# Side-chain replacements in a nanobody against a DUF2188 protein

The target was a DUF2188 domain-containing protein from Xanthomonadaceae.

Target sequence: MPPISFTLRHNASTFDWVLVEDTGARASVHYLTRTAACADIACDAQVLSRGATVRIHGADGGYESEQRFAA

Starting nanobody, numbered sequentially: QVQLVESGGGLVQAGGSLRLSCTASGYPVSLMIMAWYRQAPGKERELVAAINVEGNTKYADSVKGRFTISRDNTKNTVSLQMDSLKPEDTAVYYCNARGYIGRGREKFDFWGQGTQVTVSS

Predicted starting complex, target first:
Amino acid sequence: MPPISFTLRHNASTFDWVLVEDTGARASVHYLTRTAACADIACDAQVLSRGATVRIHGADGGYESEQRFAA
Amino acid sequence: QVQLVESGGGLVQAGGSLRLSCTASGYPVSLMIMAWYRQAPGKERELVAAINVEGNTKYADSVKGRFTISRDNTKNTVSLQMDSLKPEDTAVYYCNARGYIGRGREKFDFWGQGTQVTVSS
């Protein structure tokens, strides 16, 4: 199966990180740090046996990087 | 349970300075988004300044360049240095702490009781 696709953005209104699954299948989730979000995604990638990719937008709102997580 | 105690409010003349302090107990300030809000009579509570877990700060436009938020993880405190004070800064200032548990599914949000700042002309 293809990896689960996520976008992680800094949200200026809530002053935290918001994780969205790109298909919209899940409600968005808030994290205090990008490290916390990535830890949860790594766990989900293994539990679901699908892997994951995360597109990360930095504090300025611009695209910064993509991270991949193994199944 | 997080408890927040503000101190440092008072009466000051326009152009003066004041330093507010907020001491947290029950949870580390390094693991929460800490903020100062203020509310003047007849107005809605507004964000003044915030500092997140990663150390980024944000300020209301009306206080930029005059106010500075800082965090001391050793003392478990967050402070607001207020310089070049104006009468329109008169308000009750509230410390706020916010965080998430349960893999981001549960929000906690705690408020102090507030400290009065009065700026006379």

All structures and binding outcomes here were computed rather than measured.

## CDR3 and the surface around target L32

The first mutant combined N56→M in CDR2 with Y100→E, R103→Y and D109→E in CDR3, and was predicted to bind far more tightly than the start. The starting nanobody had no reliable docked structure. Now M56 lay against target H10 and A59, and Y103 against target A39 and D40. E100 packed on target Y31 and L32 and hydrogen-bonded to the backbone of L32 and T33, while E109 made no lasting contact. No single replacement could be credited, and all four entered the baseline, the best design so far.

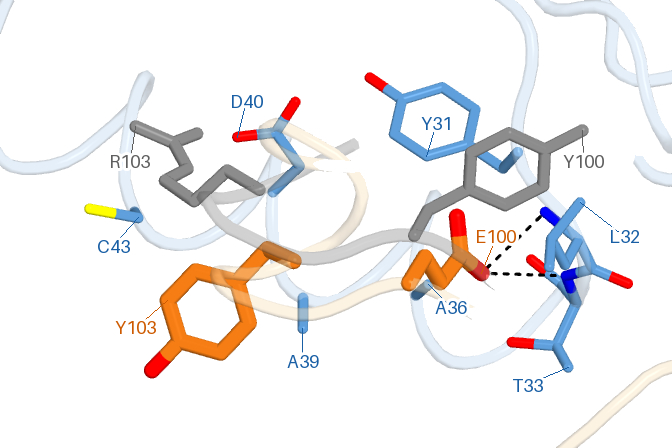
Y100→E and R103→Y near target Y31, L32, T33, A39 and D40, with old side chains gray (overlaid on the new pose), new ones orange and target residues blue. These views use one predicted model apiece and draw its polar contacts as dashes; only those that persist from model to model count as bonds in the text.

E100→W was predicted to impair binding severely. The model no longer placed the nanobody with confidence. A glutamate can accept hydrogen bonds from backbone amides, and the bulky indole probably could not substitute for it at target L32 and T33.

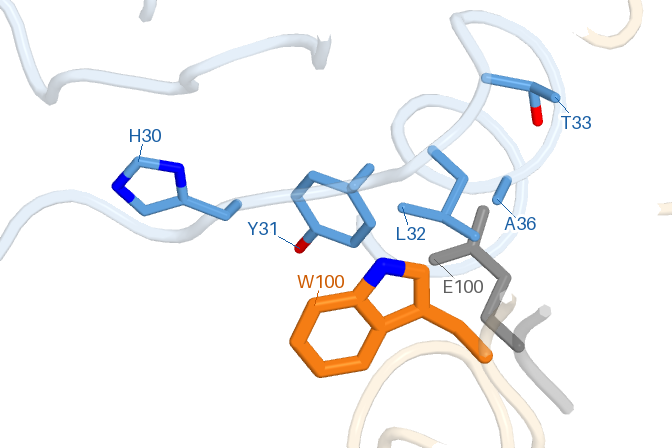
E100→W overlaid on the earlier pose, beside target Y31, L32 and T33.

R98→I, also in CDR3, scored far below the baseline. The arginine had hydrogen-bonded to the backbone of target T14 and formed a salt bridge with target D16. Isoleucine is short and nonpolar and can do neither, which likely explains why no dependable pose remained.

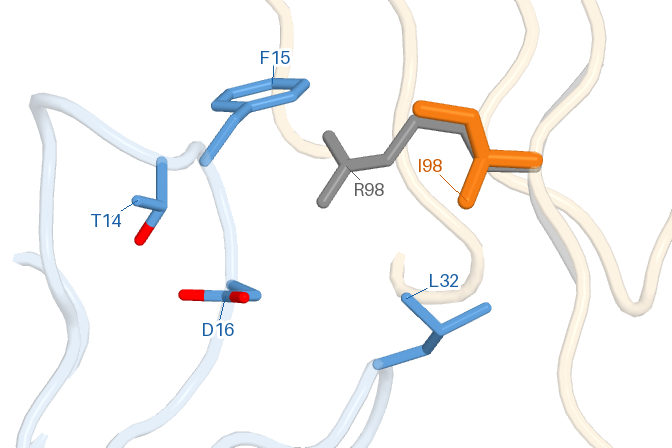
R98→I near target T14, F15 and D16.

A mutant carrying M56→D, E100→Y, Y103→R and K107→E was expected to be a much weaker binder. D56 shifted to target F15, Y100 gave up the backbone bonds of E100, and E107 lost the lysine's hold on target H30. R103 gained salt bridges to target D40 and D44, but binder E54, R98 and R105 lost salt bridges of their own. New charge pairs evidently did not compensate for the wider disruption.

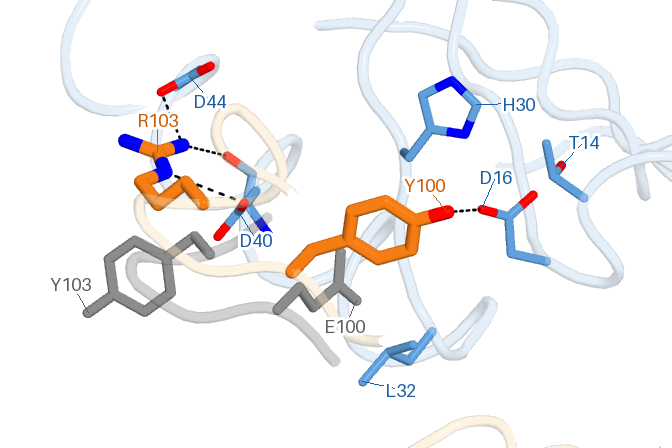
E100→Y and Y103→R near target D16, L32, D40 and D44, with the old binder overlaid on the new pose.

## CDR2 and CDR3 around target F15 and H30

Together, T57→A and K58→R in CDR2 underperformed badly in silico, leaving the binding mode uncertain. T57 had only grazed target F15, whereas K58 had packed on that ring and hydrogen-bonded to the backbone of target A12. Arginine's broader head may have fitted poorly despite keeping the charge, although the two replacements were not tested separately.

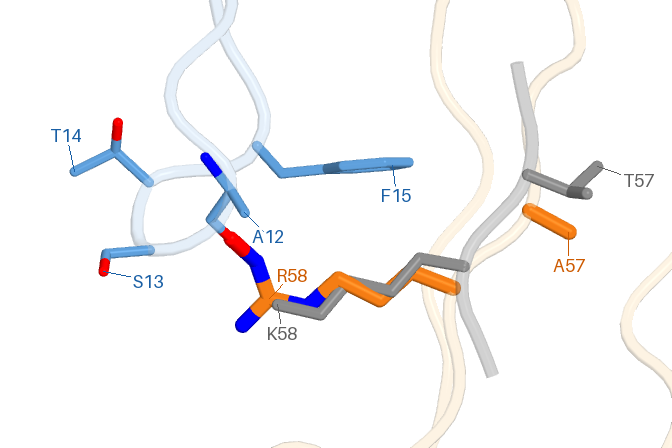
T57→A and K58→R near target A12, S13 and F15.

E100→Y alone, restoring the starting residue, was predicted to bind far more weakly. The tyrosine hydrogen-bonded to target D16 and packed on D16, H30 and L32, but the backbone bonds to L32 and T33 were gone. So were the salt bridges from binder E54 to target R34 and from binder R98 to target D16. This isolated E100 as an important part of the first gain, probably because its carboxylate held the loop in position.

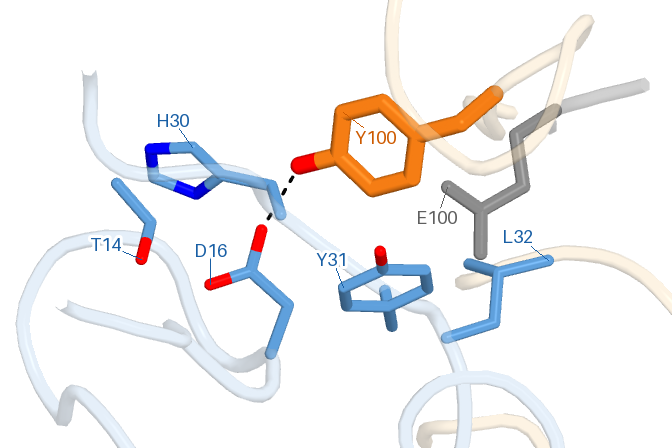
E100→Y near target D16, H30 and L32, with the old binder overlaid on the new pose.

Pairing E100→Y with K107→R also scored far below the baseline, this time without a credible pose. K107 had packed on target H30 and bonded to its backbone. Because the tyrosine was damaging by itself, the result said little about arginine at 107.

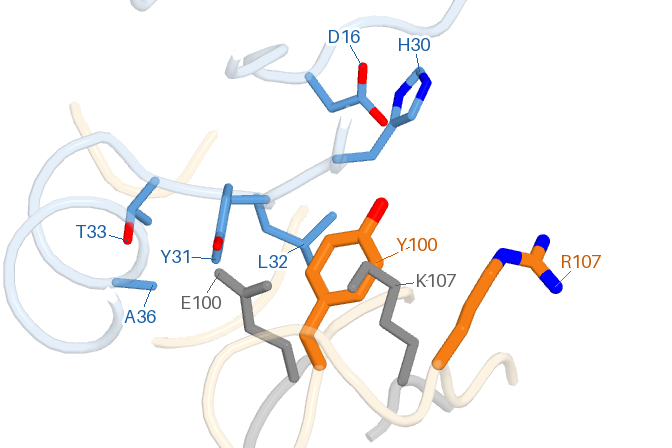
E100→Y and K107→R overlaid on the earlier pose, near target H30, L32 and T33.

The combination of M56→D, E100→F, Y103→L and G104→F was predicted to impair binding greatly. No convincing complex emerged. Phenylalanine at 100 offered no side-chain hydrogen bonding, and a second ring at 104 may have crowded target H30, Y31 and A36, which the glycine had only brushed.

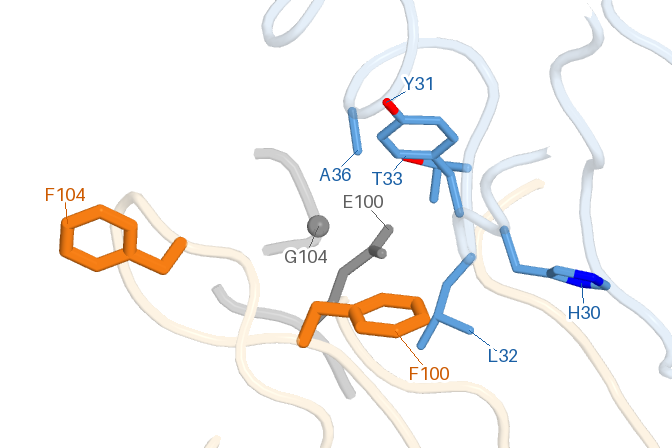
E100→F and G104→F overlaid on the earlier pose, near target H30, Y31 and A36.

With M56→R and Y103→G, the nanobody was expected to be a far weaker binder, and its placement became unreliable. One replacement put a charge where methionine had met target H10 and A59. The other removed the ring that covered target A39 and D40. Either could have been responsible.

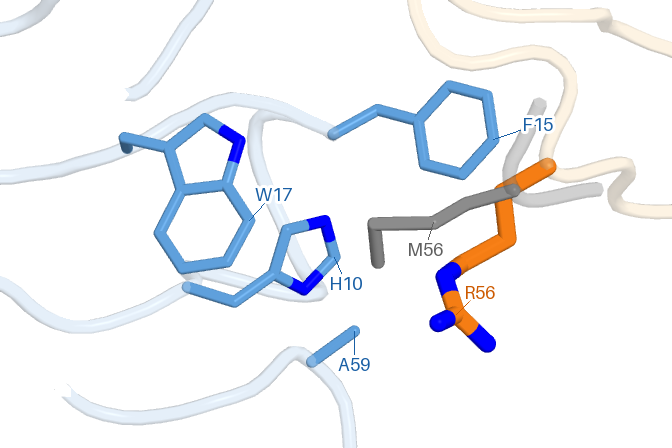
M56→R near target H10, F15, W17 and A59.

A mutant with A50→R and V53→I in CDR2, plus G99→N and Y103→N in CDR3, underperformed by a wide margin in silico. It had no well-defined pose. A50, V53 and G99 had sat by target F15, T33 and L32, respectively, so enlarging them may have caused crowding, while asparagine at 103 offered less packing surface than tyrosine.

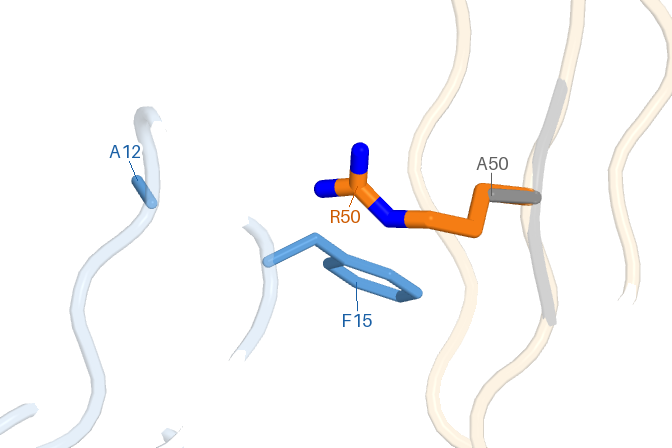
A50→R overlaid on the earlier pose, beside target A12 and F15.

K58→V with R98→L was predicted to bind much more weakly and could not be docked confidently. The original long, basic side chains had reached the backbone of target A12 and T14. As with isoleucine at 98, nonpolar replacements presumably left those backbone groups without partners.

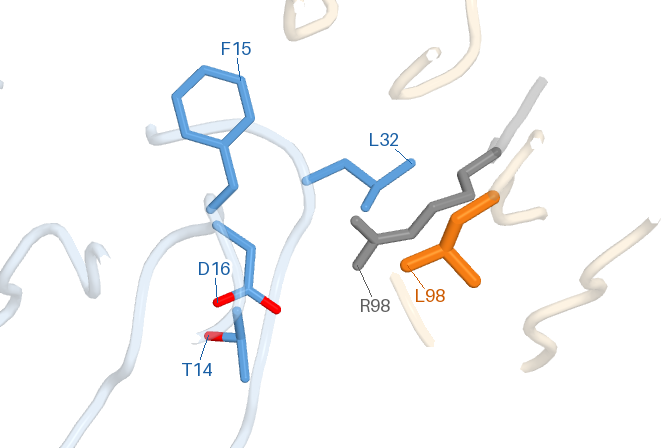
R98→L near target T14, F15 and D16.

## CDR1 beside target F15 and L32

I33→V in the nanobody's CDR1 was predicted to improve binding and joined the baseline. Valine packed on target F15 and L32, as isoleucine had. Meanwhile, binder R98 exchanged its salt bridge with target D16 for a hydrogen bond to the backbone of F15. Removing one carbon may have let the surfaces settle together, though the contacts did not establish the cause.

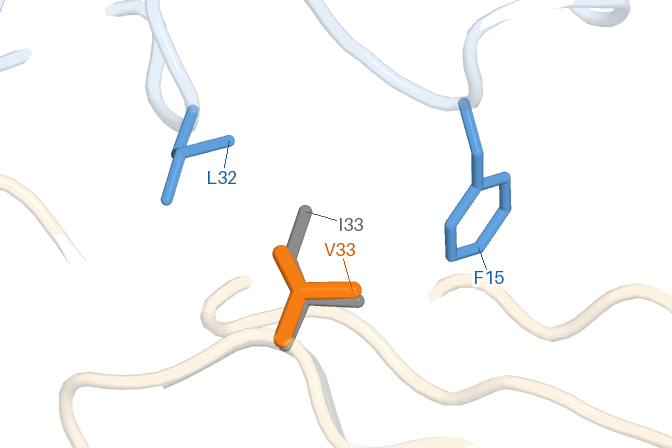
Binder I33→V against target F15 and L32.

## CDR3 along the target helix, and the neighboring CDR2

I51→K, E100→Y, R105→G and K107→R together scored far below the new baseline, with no trustworthy pose. Besides repeating the unfavorable tyrosine, this mutant removed the salt bridges from R105 to target D40 and D44. It also put a charge at 51, which had lightly touched target F15. The individual costs could not be separated.

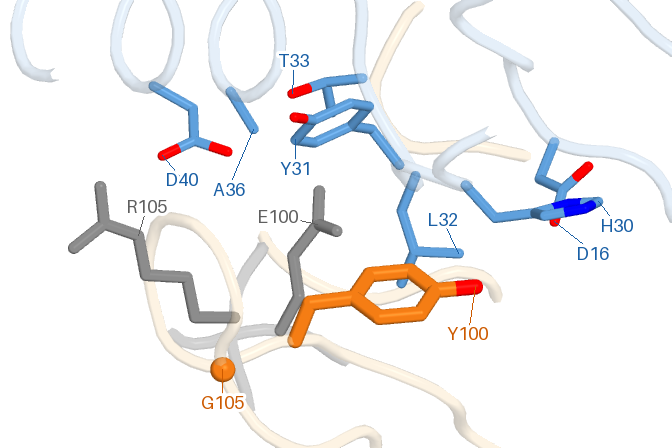
E100→Y and R105→G overlaid on the earlier pose, near target L32, T33 and D40.

The CDR3 pair I101→T and G102→Q outperformed the baseline in silico, and both were carried forward. Neither old residue had touched the target consistently. T101 now grazed target A36, and Q102 grazed A36 and A39, while binder Y103 lost its packing on target C43. Such faint contacts did not explain the gain well; a more polar or less flexible loop may have contributed.

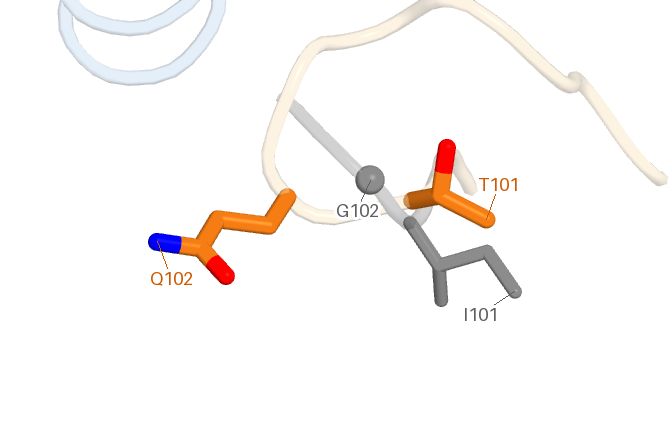
I101→T and G102→Q, with the old binder overlaid on the new pose and no target residue close enough to be drawn.

A mutant with A50→I, N52→D, Y103→F and G104→P was expected to be a much weaker binder. I50 and D52 still packed on target F15, and F103 kept target A39 while trading D40 for C43. P104 had no stable contact, and binder R105 gained contacts with target H30 and Y31. Elsewhere, binder V33 left target F15, and binder E54 lost its hydrogen bond and packing with target W17. A bulkier residue at 50 or a rigid proline at 104 may have shifted the fit.

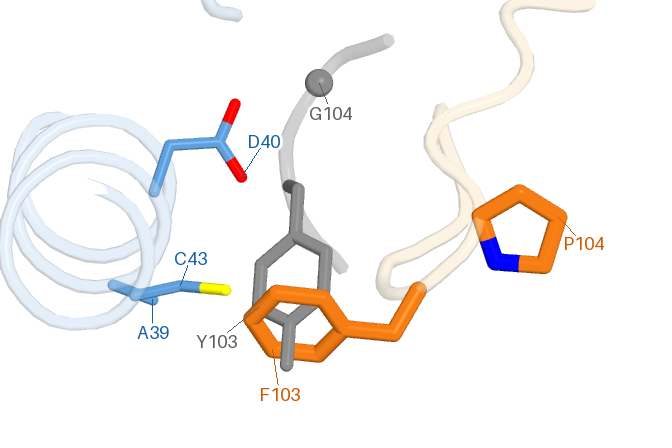
Y103→F and G104→P near target A39, D40 and C43, with the old binder overlaid on the new pose.

M56→K in CDR2 was predicted to impair binding sharply. Methionine had packed on target H10, W17 and A59. Lysine kept H10, touched F15 and hydrogen-bonded to the backbone of A59, but no longer packed on W17. This partly aromatic patch seemed to prefer an uncharged chain, consistent with the poor results of mutants containing D56 or R56.

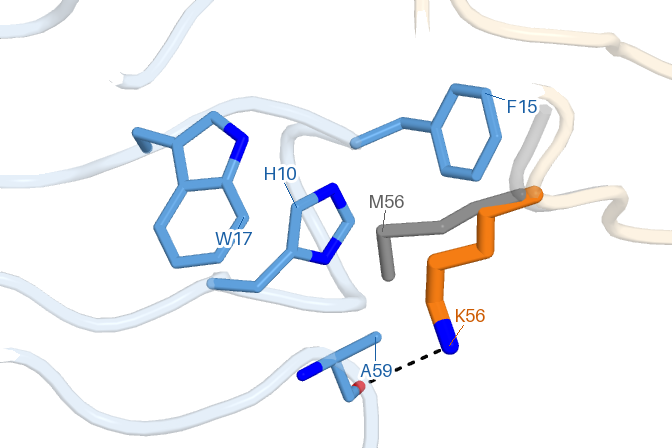
M56→K among target H10, F15, W17 and A59.

## What this target wants from a binder

The best design carried I33→V, N56→M, Y100→E, I101→T, G102→Q, R103→Y and D109→E. It had a confidently modelled interface and was predicted to bind far more tightly than the start.

Final sequence: QVQLVESGGGLVQAGGSLRLSCTASGYPVSLMVMAWYRQAPGKERELVAAINVEGMTKYADSVKGRFTISRDNTKNTVSLQMDSLKPEDTAVYYCNARGETQYGREKFEFWGQGTQVTVSS

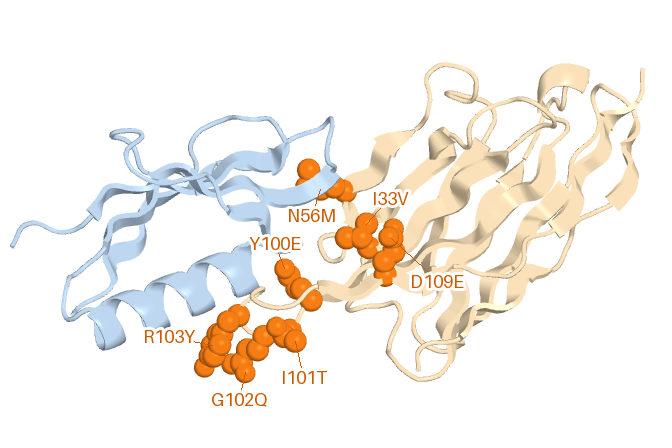
The final complex, with the target pale blue, the binder pale orange and side chains differing from the start as orange spheres.

The predictions favored side chains that hydrogen-bond to the target's backbone. The clearest cases were binder E100, at target L32 and T33, and binder R98, at target T14 and F15. Binder K58 did likewise at target A12 and S13, as did K107 at target H30, although neither was replaced alone.

Single replacements also supported a compact valine at binder position 33, against target F15 and L32, and methionine at 56, against target H10, W17 and A59. Less directly tested were binder A50 and N52 on target F15, V53 on target T33, and Y103 on target A39 and D40. Opposite charges completed the modelled interface: binder E54 paired with target R34 and also bonded to W17, while binder R105 paired with target D40 and D44.

The predictions argued against aromatic residues at binder position 100, aliphatic residues at 98 and charge at 56. Added bulk at 50 or 104 also warranted caution, though it was only tried alongside other replacements.